# Fitting a minibinder to grey seal myoglobin

Let's begin with the surface our binder covers: a mostly helical region of grey seal (Halichoerus grypus) myoglobin, where hydrophobic side chains lie among histidines and charged residues. Everything I describe, structures and binding outcomes alike, is computed rather than measured.

Here is the target: MGLSDGEWHLVLNVWGKVETDLAGHGQEVLIRLFKSHPETLEKFDKFKHLKSEDDMRRSEDLRKHGNTVLTALGGILKKKGHHEAELKPLAQSHATKHKIPIKYLEFISEAIIHVLHSKHPAEFGADAQAAMKKALELFRNDIAAKYKELGFHG

And here is the 80-residue starting binder: SMTKQERIYLEMKREAYRLAMEELKDMPGASESDKADTMLQHLVRISVERGNPGANAGNLGYALSEEATIALFRETREQQ

Structure prediction before any mutation:
């Protein structure tokens, strides 16, 4: 069962706040991800040398990367669960060449929730937080189901 | 054989590659990683601007893996 119209409204309302500074939010999301799950930092040669939060906040490359991540995610969220066409090319590529680590999607979801709670407590109350968790879970669950359908035929 | 969405995504990748190389033509010190990141930035922007439903999840997947982003760049270069 997907999200209600009210739940999508809550999600997209707080995302509107994110869009006032997409790069800054993306930066904080990546910092939280790397701090909470240091093994994710090891996947990025360009960021491995950043050992402190201050170093991470000074990194223009990290800021640009955060912007890239949140721009793509925002495009998905704005489909309000109608992302089946998004999944088909992704699952095909994943089955043959490049996997999105589902666990990393879980980690970045946690980071997003933390950053939104910290930066936008007025817009990100309990109902908005629950709605955003549902939206991110819907996407992750749909990807996982698509992987099972396609990538495990062998 | 490719679906229509896969062909559209491939053409967006080719466009993003060309835009990245034009942006970086005056930056001879740019690494392969810098070029790949720049390509992904253009690809993500184009994907959102055009509203192509088949691209944003793939782009997110690339963004979450440096190795995949570099492979994206190399593969697209080979197809030019």
């Amino acid at each position: 069962m997907g999200l209600s119209d009210g739940e999508w409204h809550l999600v997209l309302n707080v995302w509107g706040k994110v869009e006032t500074d997409l790069a800054g939010h993306g930066q904080e999301v990546l910092i939280r991800l790397f701090k909470s799950h240091p093994e994710t930092l090891e996947k990025f040669d360009k960021f491995k040398h950043l050992k402190s939060e201050d170093d991470m906040r000074r990194s223009e490359d990290l800021r640009k990367h955060g912007n890239t991540v949140l721009t793509a995610l925002g495009g998905i969220l704005k489909k309000k669960g109608h992302h089946e066409a998004e999944l088909k090319p992704l699952a095909q590529s994943h089955a043959t060449k490049h996997k999105i680590p589902i666990k990393y999607l879980e980690f970045i979801s946690e980071a997003i929730i933390h950053v939104l709670h910290s930066k936008h407590p007025a817009e990100f109350g309990a109902d908005a937080q629950a709605a955003m968790k549902k939206a991110l879970e819907l996407f992750r669950n749909d990807i996982a189901a698509k992987y099972k359908e396609l990538g495990f035929h062998g | 054989s490719m679906t229509k969405q896969e062909r559209i995504y491939l053409e967006m990748k080719r466009e993003a590659y060309r835009l990245a190389m034009e942006e970086l033509k005056d930056m001879p010190g740019a690494s392969e990683s810098d070029k790949a990141d720049t390509m992904l930035q253009h690809l993500v922007r184009i994907s959102v601007e055009r509203g192509n439903p088949g691209a944003n999840a793939g782009n997110l997947g690339y963004a979450l893996s440096e190795e995949a982003t570099i492979a994206l760049f190399r593969e697209t270069r080979e197809q030019q």

Each candidate mutates the current lead, meaning the best binder so far, and is compared with it.

## Y62D and E66P

The predicted affinity class for Y62D with E66P: severely compromised. In the starting binder, Y62 on helix 3 rests against target H98, while E66 on helix 4 hydrogen-bonds to the backbone of target D45 and K46. The mutant has no reliable placement, so contacts cannot tell us which mutation is responsible.

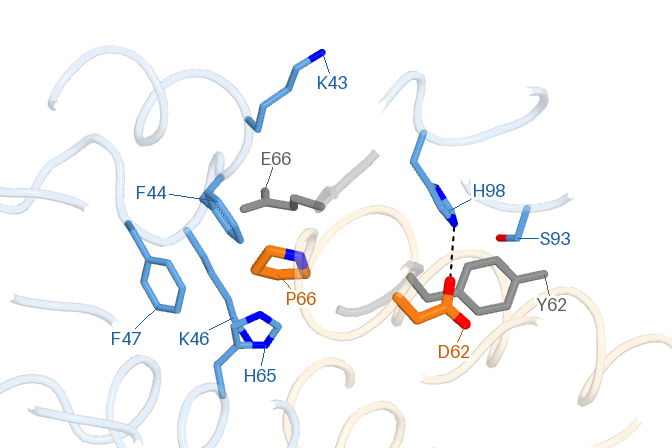
Here are E66P and Y62D, old side chains gray and new ones orange, with target residues including F44, K46 and H98 in blue. These views use one predicted model apiece and draw its polar contacts as dashes; the text follows the consensus of the predictions, so the two can differ.

## V48Q and A57L

So, V48Q with A57L versus the current lead: the variant is predicted to bind more weakly. On helix 2, V48 sits against target T71, which the polar glutamine only grazes. On helix 3, A57 touches target F139, and leucine adds I76, H83, K88 and Q92. The binder shifts, perhaps to accommodate that bulk.

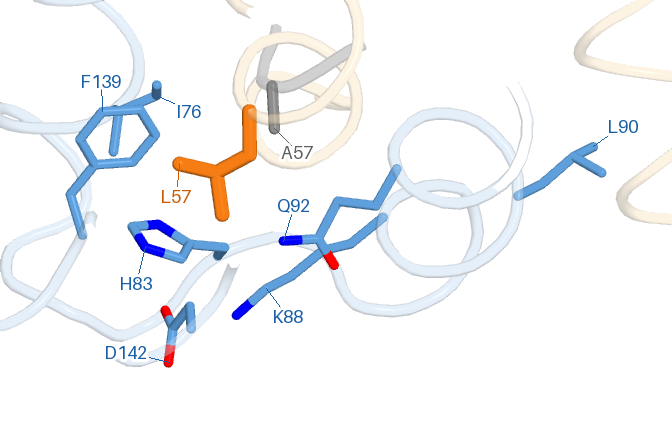
A57L appears with target I76, H83, K88, Q92 and F139.

## V44A

If I had to sum up the prediction for V44A in a word, it'd be better. Valine on helix 2 contacts target T68, T71 and A72; alanine keeps only T71, while binder T38 gains a hydrogen bond to target K64. The smaller side chain may let the helix settle more comfortably. We carry V44A forward.

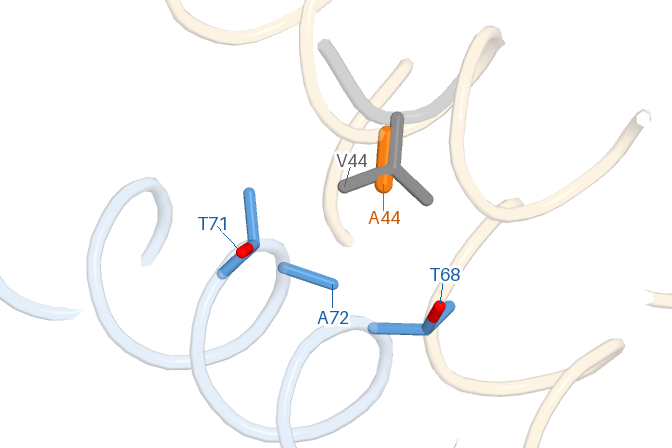
V44A is shown beside target T68, T71 and A72.

## S33D and A57W

With S33D and A57W, modelled binding deteriorates. Binder position 33, on helix 2, skims target K46 either way. A57 only brushes target I76 and F139, whereas tryptophan presses against both and their neighbours. The binder moves and its E75 loses a salt bridge to target K97, which suggests crowding.

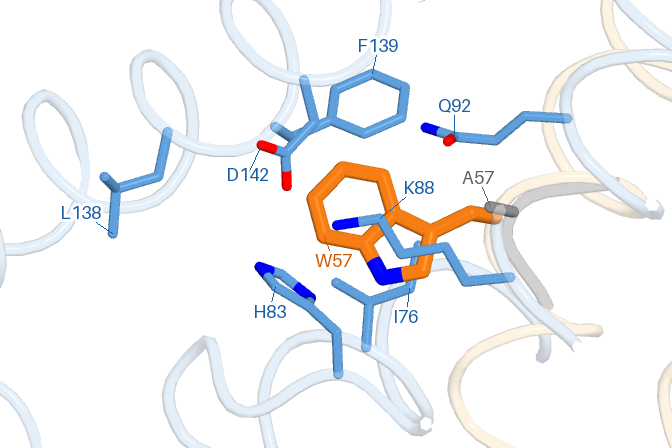
A57W is drawn with target I76, H83, F139 and D142.

## P53A and Y62F

Expected affinity for P53A with Y62F is essentially unaltered. On helix 3, P53 hardly reaches target E86, while alanine contacts K79 and H83 and makes a backbone hydrogen bond to E86. Binder Y62 has no consistent partner in this lead; phenylalanine finds target S93. We keep neither mutation.

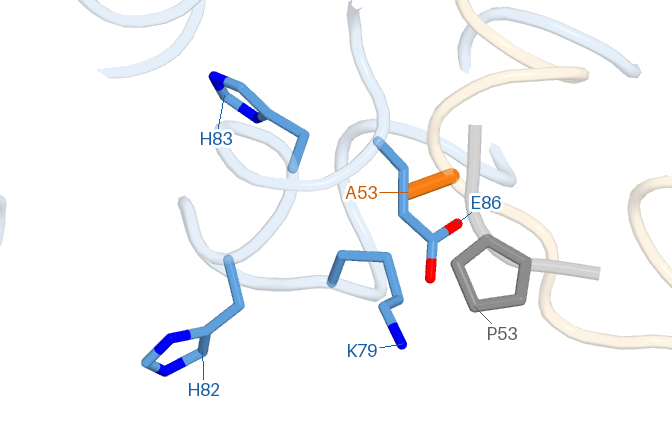
P53A appears with target K79, H82, H83 and E86.

## Y9F

So, Y9F versus the current lead: they are predicted to bind about the same. The helix 1 tyrosine makes no lasting contact, and phenylalanine meets target H94. Binder T38 loses its hydrogen bond to target K64, possibly offsetting that gain. Tyrosine stays.

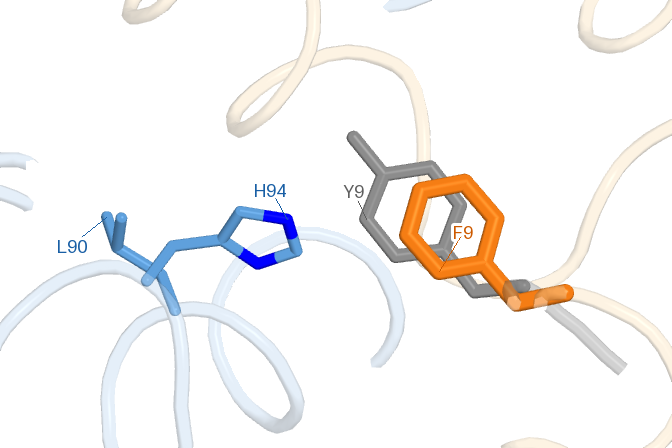
Y9F is shown with target L90 and H94.

## P53Q and G61W

In a word, the prediction for P53Q with G61W is neutral. Glutamine turns a glancing contact with target E86 into hydrogen bonds. G61, also on helix 3, scarcely meets target H94 and I100, while tryptophan reaches hydrophobic residues including L105 and I143 and hydrogen-bonds to Y147. These richer contacts don't explain the flat result, and the lead stands.

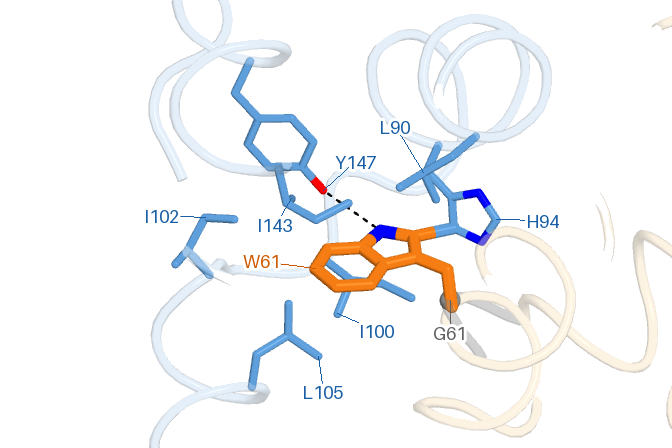
G61W appears among target H94, I100, L105, I143 and Y147.

## Q5M and G61L

With Q5M and G61L, computed binding holds steady. Q5 on helix 1 lacks a regular partner, whereas methionine lies against target K88 and P89. Leucine, replacing the barely engaged glycine, meets target L90, A95 and I100. Helix 2 loses contacts, which may cancel the gains, and neither mutation is kept.

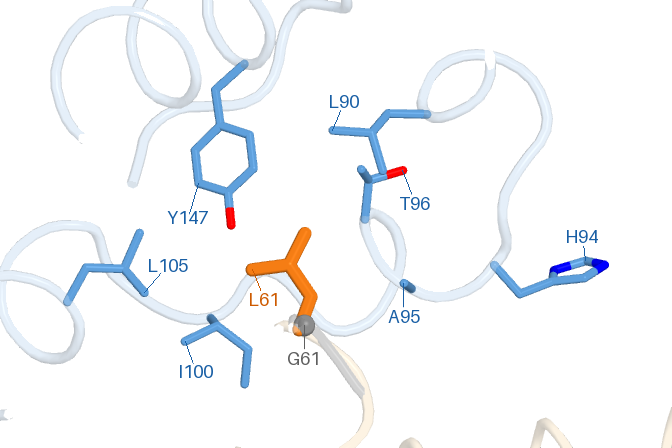
G61L is drawn with target L90, H94, A95 and I100.

## A63T and E66Y

Predicted affinity for A63T with E66Y is badly compromised. The backbone of A63, on helix 3, hydrogen-bonds to target H65, and binder E66 holds the target backbone at D45 and K46. No dependable arrangement emerges for the mutant. A branched threonine or a bulky tyrosine might fit poorly here, but I can't separate them.

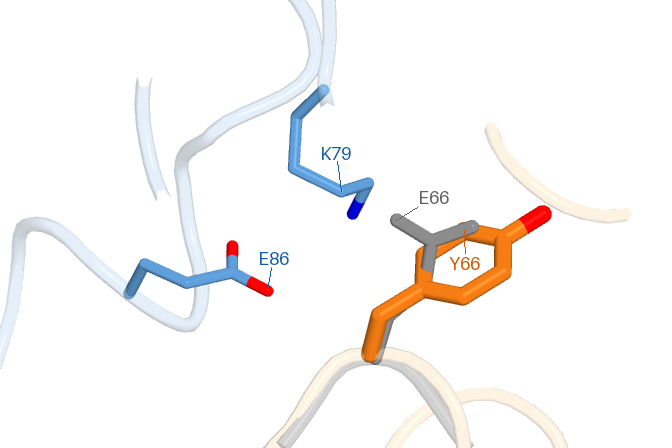
E66Y is shown with target K79 and E86, the old binder overlaid on the new pose.

## A68H

So, A68H against the current lead: we expect much the same binding. Alanine on helix 4 already touches target H98; histidine adds a hydrogen bond to it and reaches I100. Meanwhile binder L60 loses target I76, so this may be an even trade. We stay with alanine.

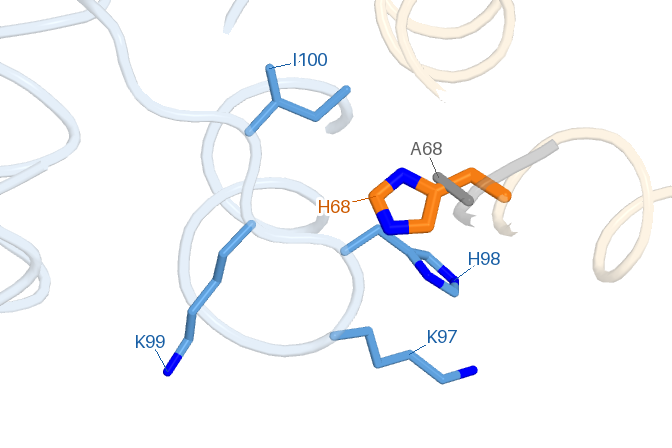
A68H appears beside target K97, H98, K99 and I100.

## A44V and A57I

My word for the prediction on A44V with A57I is worse. Valine regains target T68 and A72. Isoleucine replaces alanine's light touch with packing that includes target I76, L87, F139 and I143, while binder D34 loses its salt bridge to target K46. Undoing V44A could explain the decline by itself.

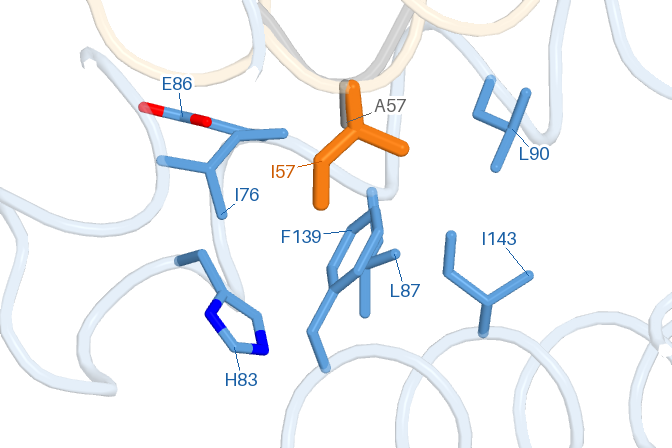
A57I is drawn among target I76, H83, L87, F139 and I143.

## P53S and G58M

With P53S and G58M, predicted binding improves over the current lead. Where proline just brushes target E86, serine lies against K79 and H83. G58, on helix 3, has no stable contact, but methionine reaches target L90, A91 and H94. Its flexible, nonpolar chain plausibly suits that patch, though either mutation could be responsible. Both join V44A in the lead.

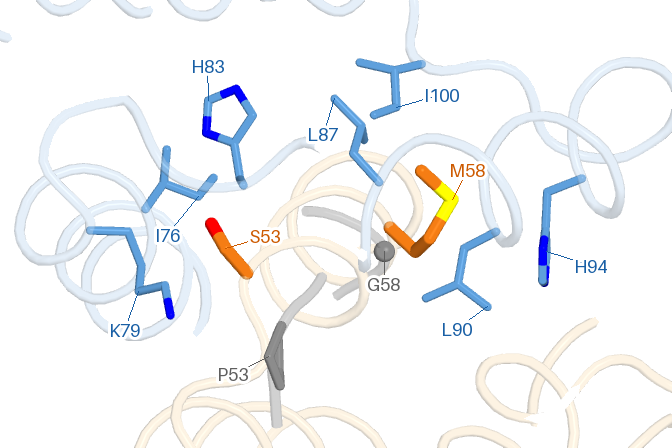
P53S and G58M appear with target K79, H83, L90 and H94.

## Y9I and A57Y

The computed affinity class for Y9I with A57Y: compromised. Binder Y9 now rests on target L90 and H94, and isoleucine exchanges these for P89. At binder position 57, tyrosine extends beyond target F139 and hydrogen-bonds to H83, while binder Q5 loses its packing. Either the lost ring or the added bulk could be costly.

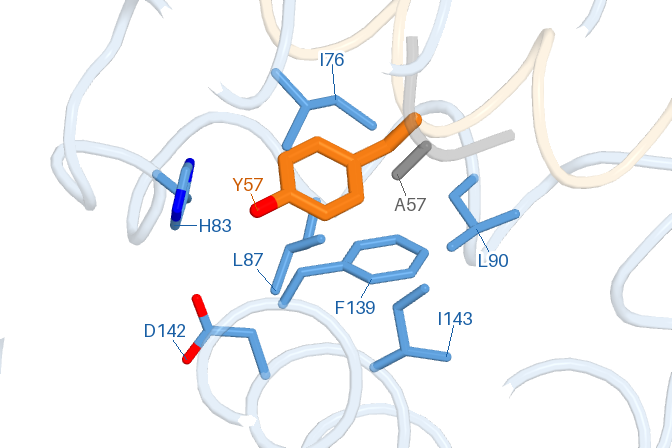
A57Y is shown with target I76, H83, L90 and F139.

## G61L and E66P

So, G61L with E66P versus the current lead: the variant is predicted to bind slightly tighter. Glycine only grazes target I100, while leucine reaches L105 and I143, a reasonable hydrophobic match. Proline gives up glutamate's hydrogen bonds and sits against target K43 and F44. We carry both forward. Proline's acceptability here casts suspicion on Y62D in the first candidate, although the background differs.

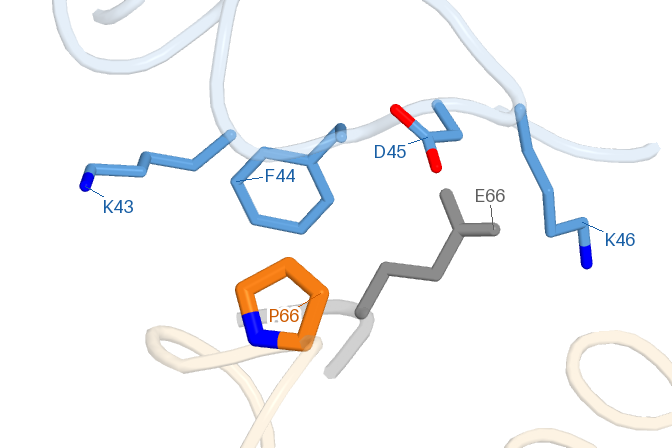
E66P appears with target K43, F44, D45 and K46.

## P66E

Summed up in a word, the prediction for P66E is neutral. Glutamate gives up proline's contact with target K43 and restores hydrogen bonds to the D45 and K46 backbone, but brings negative charge near D45. Those effects may balance, and proline stays. This hints that G61L supplies the preceding small gain, though it brings none alongside Q5M in the earlier lead.

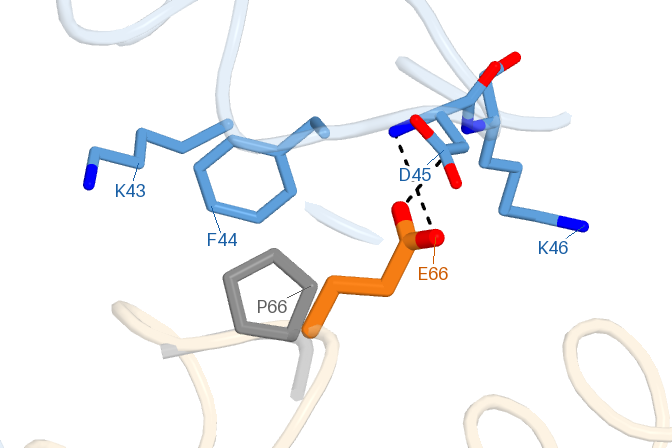
P66E is drawn with target K43, F44, D45 and K46.

## V44A, P53S, G58M, G61L and E66P together

Our best design carries these five mutations, and its predicted binding is far better than the starting binder's, with a confidently modelled interface.

Here is its sequence: SMTKQERIYLEMKREAYRLAMEELKDMPGASESDKADTMLQHLARISVERGNSGANAMNLLYALSPEATIALFRETREQQ

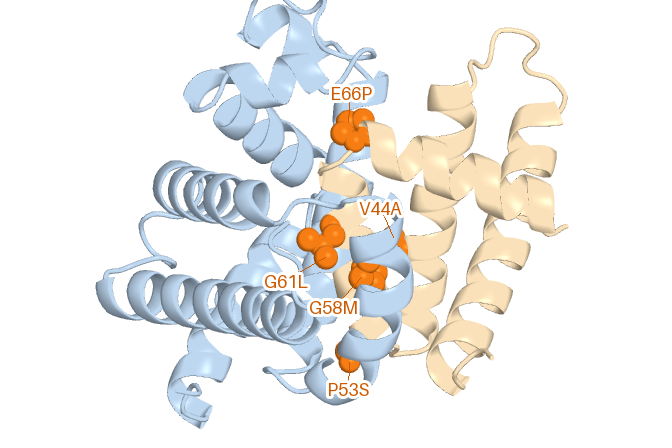
The whole final complex shows the target in pale blue and the binder in pale orange, with mutated side chains as orange spheres.

## What this target wants from a binder

The predictions favor a largely hydrophobic helix 3 at the centre. Binder M58 meets target L90 and H94, binder L60 and L61 cover target V69, I76, L105, F139 and I143, and binder Y62 lays its ring against target H94 and H98.

Around that centre, they favor polar partners. Binder S53 hydrogen-bonds to target E86, acidic D34 and D37 pair with target K46, and binder E75 pairs with target K97. Binder position 44 does better with alanine than valine, and position 66 accepts proline or glutamate in the final design.

As for what to avoid, every candidate enlarging binder A57 is predicted to bind more weakly, though each carries a second mutation. The largest predicted losses come from Y62D with E66P and from A63T with E66Y. Choose side chains for their fit, because on this surface extra contacts often bring no predicted gain.